Biochemist: Which surface of the target, a DUF4145 domain-containing protein, does this 79-residue minibinder cover?

The target is: MGLGLEFFQFDTCAYPKDERIILYELPKIVEQSYAEAVKCEKAKAYIACTVMVGRALEAVCKDFVPETKTIHHGLKKMNENGFVSEEILEWANELKYLRNHGAHASNIEISDKDSKDALDFLQAILEILYHLRPRFNDIKNRHSK

The starting binder is: SEREKVEEVLEIFSEELRKVAEEKGFIFEMIELPTGRTWFVILTKEGKLKPVMALPSKISEEEARRRLERFLEYVKRKL

The predicted pose of the binder on its target:
Amino acid sequence: MGLGLEFFQFDTCAYPKDERIILYELPKIVEQSYAEAVKCEKAKAYIACTVMVGRALEAVCKDFVPETKTIHHGLKKMNENGFVSEEILEWANELKYLRNHGAHASNIEISDKDSKDALDFLQAILEILYHLRPRFNDIKNRHSK
Amino acid sequence: SEREKVEEVLEIFSEELRKVAEEKGFIFEMIELPTGRTWFVILTKEGKLKPVMALPSKISEEEARRRLERFLEYVKRKL
């Protein structure tokens, strides 16, 4: 099973693709890692891009779950605590696997498409966690019965 | 303007989406972020908030309509 073939293959765009937005009010390590990932993708350094995506994801995990030991542990706890849905957890796990192949000497090729898909998904995760999620309490309060 | 046309399409589809969501027992919310992207979130009967779709910050009326029509169909059949 190819890592980049299945988790970015869908006929409904659940989140925007091929759009690089400016994210704001991110933790410094998350912001730095995301900016580095974008630079790597632009420079066609696809392996480095996936490593920086993983670094950003790890920083997110540590922000929400300070006791995070691994990305796997952090993502599991974030899902259990309701910070990410099961669908977002699945996508984040695919980013983790892509990073693992980029960070370790492996024969798995990392393509331009893999990098773009990874950045699109990371961007969506960051937007959900840091920009959308703060609005969730307001939404719940408006719809309390 | 193109933005105004997209906003009109969003208003029309949000009304239909809200109606369908109520029939299915969940609540539908549309949130525009400072990034310019519009997010669609549902509140399930279990009290979970779930982002389910987003539109790009720059999108034509035609493409927005196409994506919203597909999303409405998805909500009717799968959610």

Structural biologist: Its strands lie across a helical face, where the target's hydrophobic Ile128, Leu132, Phe136 and Ile139 run between Glu127 and Arg142. It also reaches a target loop bearing Pro16 and Glu19. All structures and outcomes here come from computational prediction, with nothing measured in an experiment.

Biochemist: What does W39Y+A54V do on the binder's second and third strands?

Structural biologist: It is predicted to weaken binding. Tyr39 keeps tryptophan's contacts, including the hydrogen bond to target Glu127, but Val54 loses alanine's backbone hydrogen bond to target Ala14, and the binder shifts. Either mutation could be responsible.

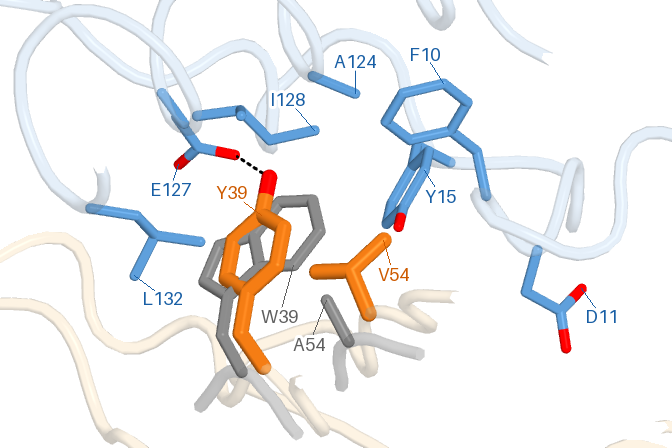
W39Y+A54V near target Tyr15, Glu127 and Leu132, with old side chains gray, new ones orange and target residues blue. The close-ups each come from a single predicted structure, whose polar contacts are dashed; the text follows the consensus of the predictions, so the two can differ.

Biochemist: And I27V+R70V, in the first strand and second helix?

Structural biologist: The predicted effect is negative. Val27 still meets target His143, while Val70 trades arginine's glancing contact with target Asp11 and Thr12 for packing against Phe10. Binder Val41 loses target Phe136, but the mutations' contributions can't be separated.

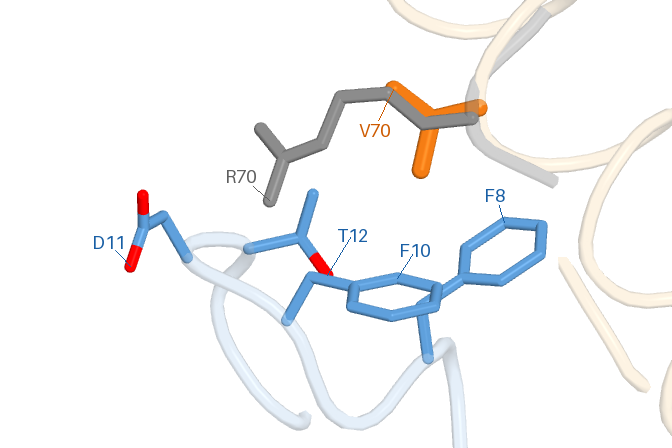
R70V beside target Phe10, Asp11 and Thr12.

Biochemist: What about reversing a charge in the first helix with E7R?

Structural biologist: That is predicted to weaken binding. Neither side chain holds a target contact, so the effect looks indirect: target Glu19 exchanges its salt bridge with binder Arg37 for one with binder Lys58.

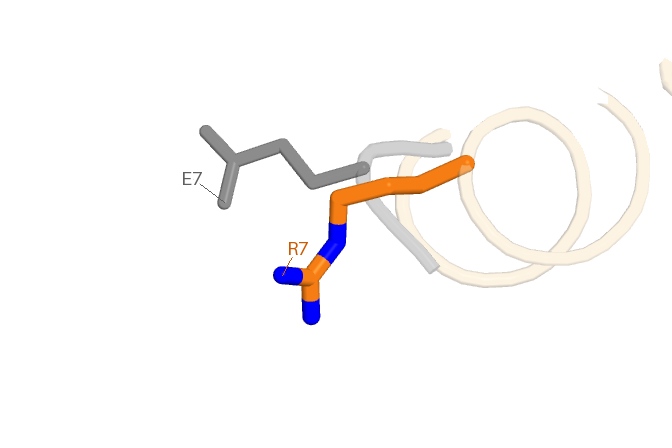
E7R, with no target residue close enough to draw.

Biochemist: How does E29R+L55K fare, on the first and third strands?

Structural biologist: It is predicted to weaken binding greatly, and the complex cannot be placed reliably. Binder Glu29 originally forms a salt bridge with target Arg142, which an arginine could repel. Leu55 only grazes target Pro16, but its mutation may matter too.

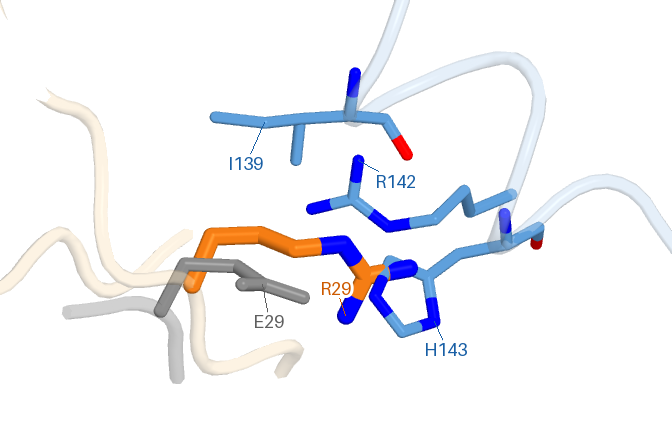
E29R laid onto the incumbent's pose, near target Ile139, Arg142 and His143.

Biochemist: And E29P alone?

Structural biologist: The predicted effect is strongly negative, again without a dependable pose. Proline cannot reproduce glutamate's salt bridge to target Arg142 or its hydrogen bond to His143, and it may also distort the strand.

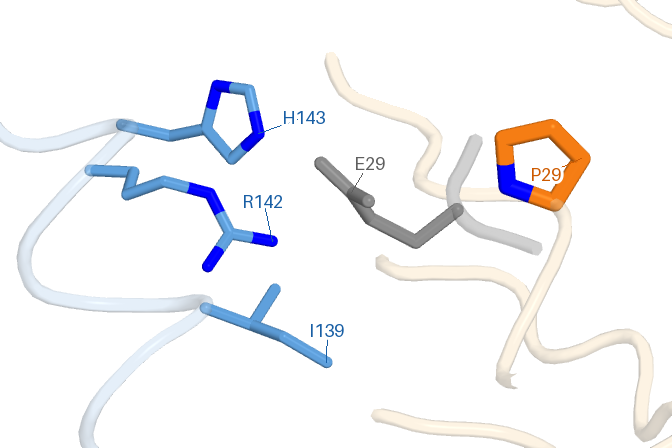
E29P laid onto the incumbent's pose, beside target Arg142 and His143.

Biochemist: Suppose the first and third strands carry L33H+L55W.

Structural biologist: Binding is predicted to weaken. His33 retains leucine's packing against target Glu127, His131 and Leu132 and adds a hydrogen bond to His131, while Trp55 finds no lasting partner. The binder moves, and its Val41 leaves target Leu132. An extra hydrogen bond need not improve an interface.

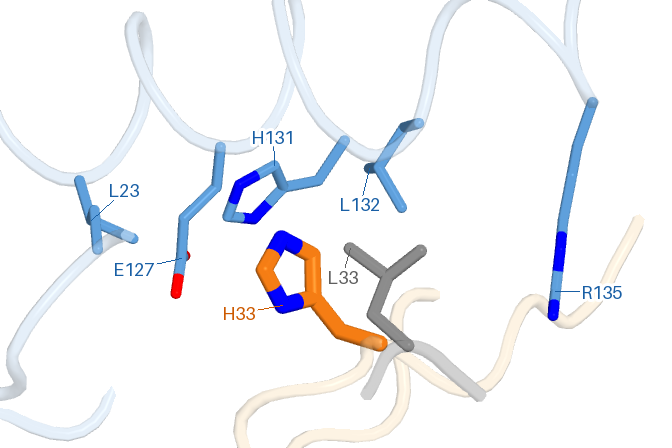
L33H among target Glu127, His131 and Leu132.

Biochemist: What happens with L49V+L55K?

Structural biologist: The predicted effect is large and negative, and the binder's placement becomes uncertain. Its loop residue Leu49 originally rests against target Phe136, Ile139 and Lys140. Valine might not reach them, though L55K could also account for the result.

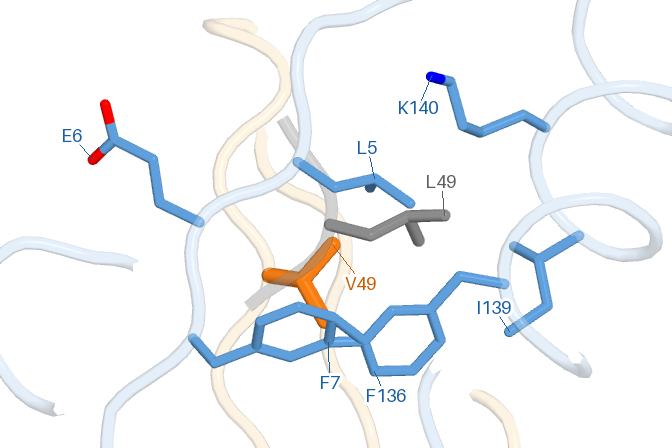
L49V with target Phe7, Phe136, Ile139 and Lys140.

Biochemist: What about I31V+L33A, both on the first strand?

Structural biologist: This candidate is predicted to weaken binding. In a shifted pose, Val31 keeps only target Arg135 and Ala33 only target Glu127. Both lose target Leu132, suggesting that longer hydrophobic side chains cover this patch better.

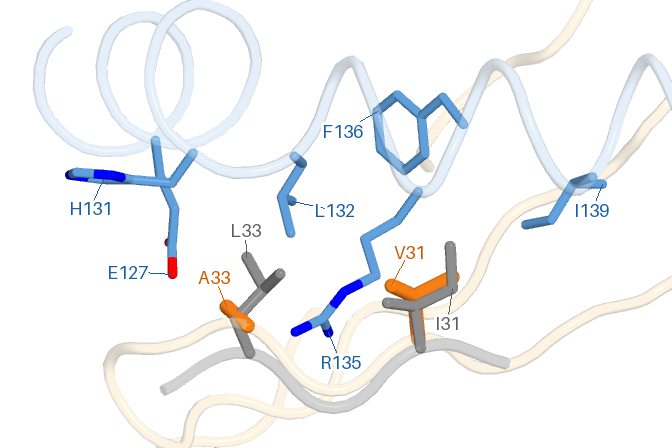
I31V+L33A facing target Glu127, Leu132 and Arg135.

Biochemist: And E29D+L33N on that same strand?

Structural biologist: It is predicted to weaken binding sharply, leaving no trustworthy pose. Aspartate keeps the charge but may fall short of target Arg142, while polar asparagine may suit target Leu132 less than leucine does. Neither explanation is isolated here.

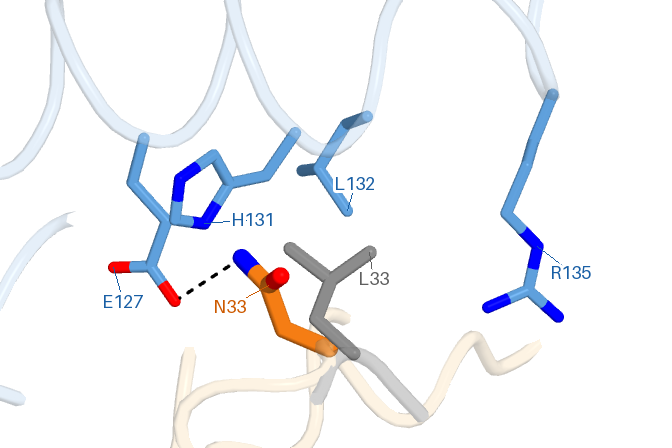
L33N near target Glu127, His131 and Leu132.

Biochemist: What does L10M do in the first helix?

Structural biologist: It is predicted to strengthen binding greatly, and this candidate becomes the incumbent. Neither leucine nor methionine steadily touches the target, but the binder resettles: its Arg37, Trp39 and Leu43 gain packing against target Glu19, Ala124 and Phe136, respectively. Other contacts go, including binder Lys50's salt bridge to target Glu87. Altered packing within the binder is a possible cause.

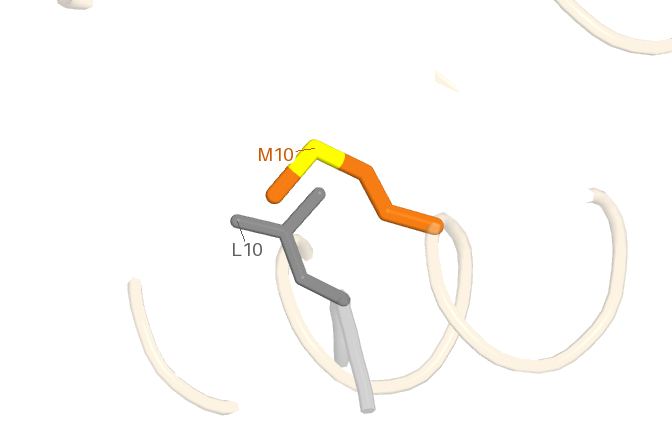
L10M, with no target residue within drawing range.

Biochemist: With Met10 carried forward, how does R37Q fare on the second strand?

Structural biologist: The predicted effect is strongly negative, with no reliable placement. Arg37 lies against target Pro16 and Ile21 and forms salt bridges with Glu19 and Glu127. Shorter, neutral glutamine presumably cannot link those acidic groups.

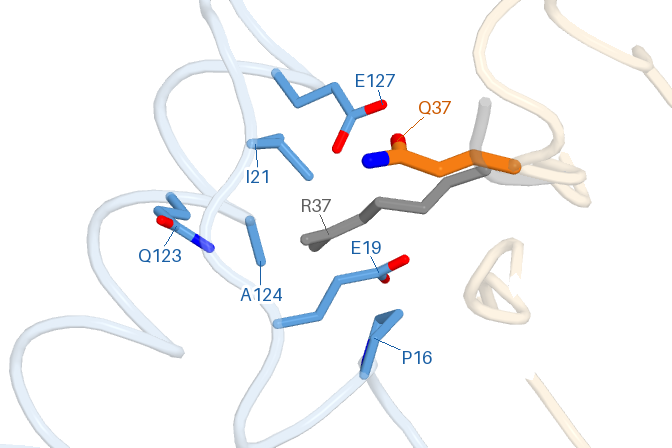
R37Q laid onto the incumbent's pose, near target Glu19, Ile21 and Glu127.

Biochemist: And L55K as the only new mutation?

Structural biologist: Binding is predicted to weaken greatly. Leucine's light touch on target Pro16 disappears, the pose changes, and binder Arg37 loses packing against target Pro16 and Glu19. Leu55 may support the binder's own structure. Lysine could therefore have contributed in the earlier pairs, although those lack Met10.

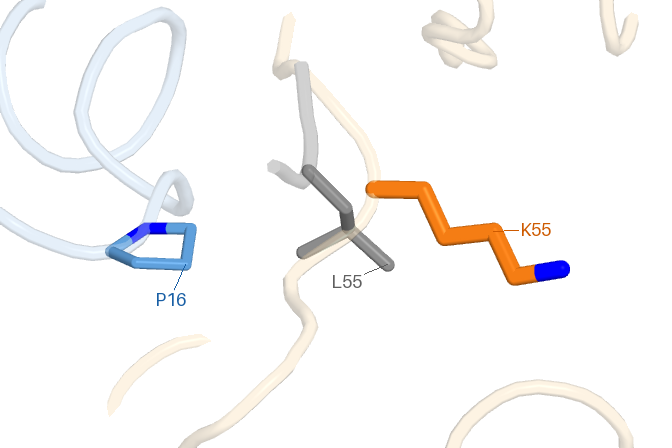
L55K beside target Pro16.

Biochemist: What about W39F+Y74F, in the second strand and second helix?

Structural biologist: The predicted effect is negative by a wide margin. Phe39 loses tryptophan's hydrogen bond to target Glu127 and its packing against Ala124 and Ile128. Phe74 loses tyrosine's hydrogen bond to target Glu87, and the binder shifts. Each mutation removes a donor facing a carboxylate, so either could matter.

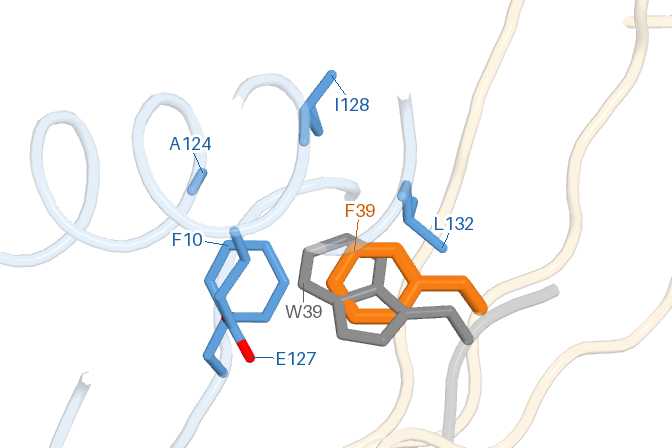
W39F among target Ala124, Glu127, Ile128 and Leu132.

Biochemist: How does L33A+E46Q compare?

Structural biologist: It is predicted to weaken binding substantially. Ala33 gives up leucine's contacts with target His131 and Leu132, and in the altered pose binder Arg37 loses its salt bridge to target Glu19. Loop residue 46 skims target Lys140 either way, so I suspect L33A, without proof.

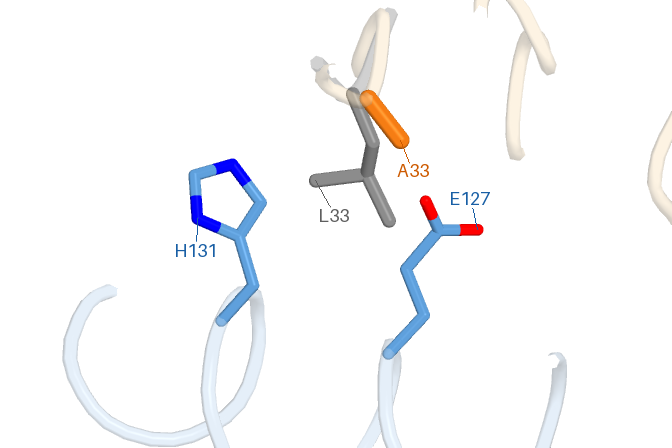
L33A near target Glu127 and His131, with the old binder laid onto the new pose.

Biochemist: What about E7R+E8K in the first helix?

Structural biologist: The predicted effect is positive, and both mutations join Met10 in the incumbent. Neither position has a steady target partner, though binder Glu29 gains packing against target His143. Added positive charge might suit the target's acidic residues at a distance, but E7R alone is unfavorable in the starting binder. The difference could lie in Lys8, Met10 or the combination.

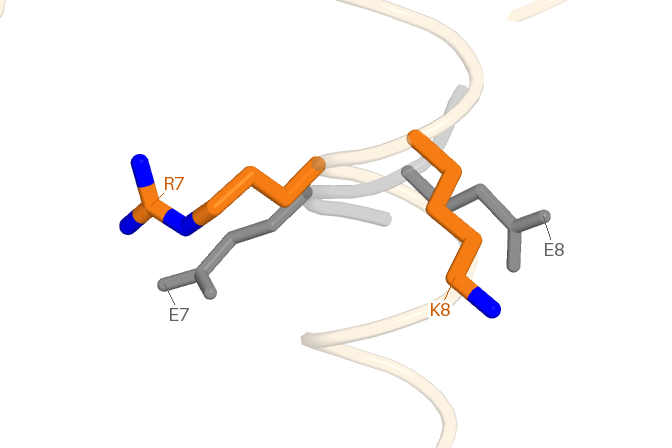
E7R+E8K, with no target residue near enough to show.

Biochemist: And P56K, in the loop after the third strand?

Structural biologist: That is predicted to weaken binding. Lysine still contacts target Pro16, but binder Arg37 loses its salt bridge to target Glu19 and its packing against Glu127. Proline's rigidity may help organize this region.

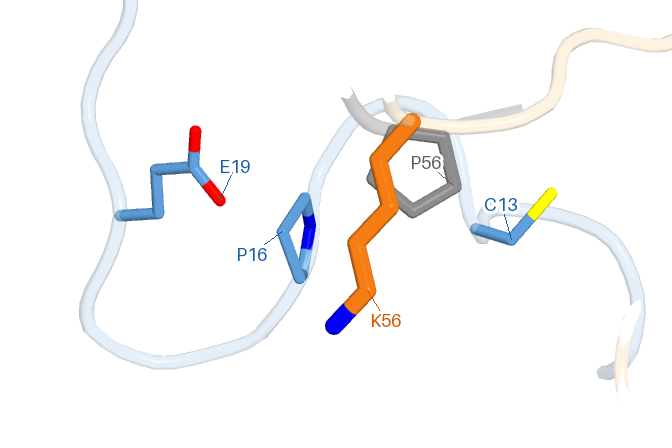
P56K near target Cys13, Pro16 and Glu19.

Biochemist: What does I27V alone do to this incumbent?

Structural biologist: Its predicted effect is strongly negative. Valine keeps the contact with target His143, yet the binder moves, its Thr35 losing a hydrogen bond to target Glu127 and its Leu43 leaving target Ile139. The local contacts don't explain so large an effect.

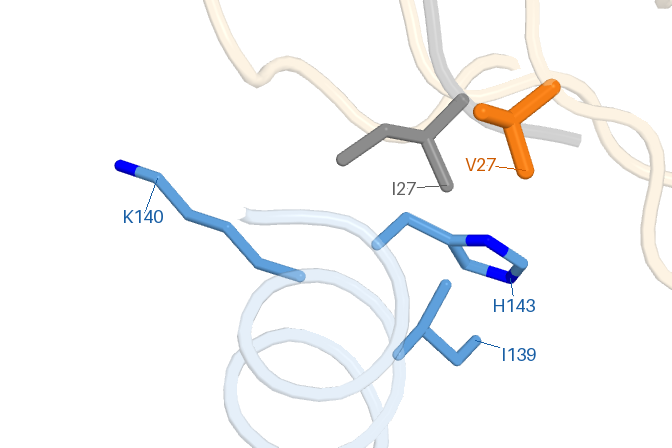
I27V beside target Ile139, Lys140 and His143.

Biochemist: Which candidate is best overall?

Structural biologist: The one carrying E7R+E8K+L10M, which has a confidently modelled interface and is predicted to bind far more strongly than the starting binder.

Its sequence is: SEREKVRKVMEIFSEELRKVAEEKGFIFEMIELPTGRTWFVILTKEGKLKPVMALPSKISEEEARRRLERFLEYVKRKL

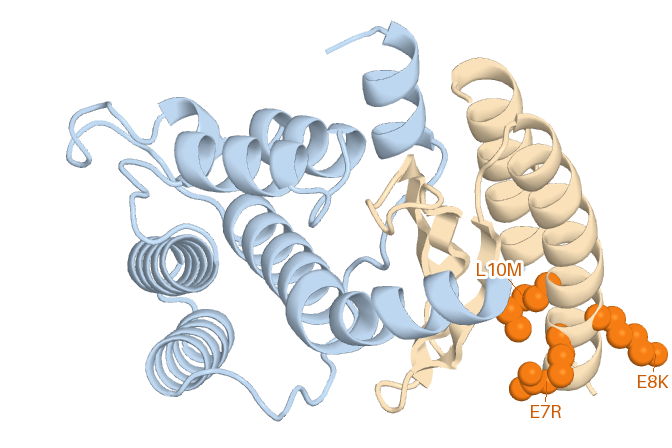
The final complex, with the target pale blue, the binder pale orange and side chains differing from the start as orange spheres.

Biochemist: So what does this target want from a binder?

Structural biologist: The predictions favor hydrophobic strands flanked by complementary charges. On the binder, that means sizeable aliphatic residues at 31 and 33 over target Leu132, and leucines at 43 and 49 against target Phe136. Tryptophan at 39 combines broad packing with a hydrogen bond to target Glu127. Glutamate at 29 pairs with target Arg142, and arginine at 37 with target Glu19 and Glu127.

They also favor keeping the binder's Ile27, Leu55 and Pro56, plus Ala54 with its backbone bond to target Ala14. They disfavor shortening the hydrophobic side chains, removing charges or donors that pair with the target, and placing proline at 29 or lysine at 55 or 56. The predicted gains come from leaving the contact residues intact and changing the first helix: methionine at 10, then arginine and lysine together at 7 and 8.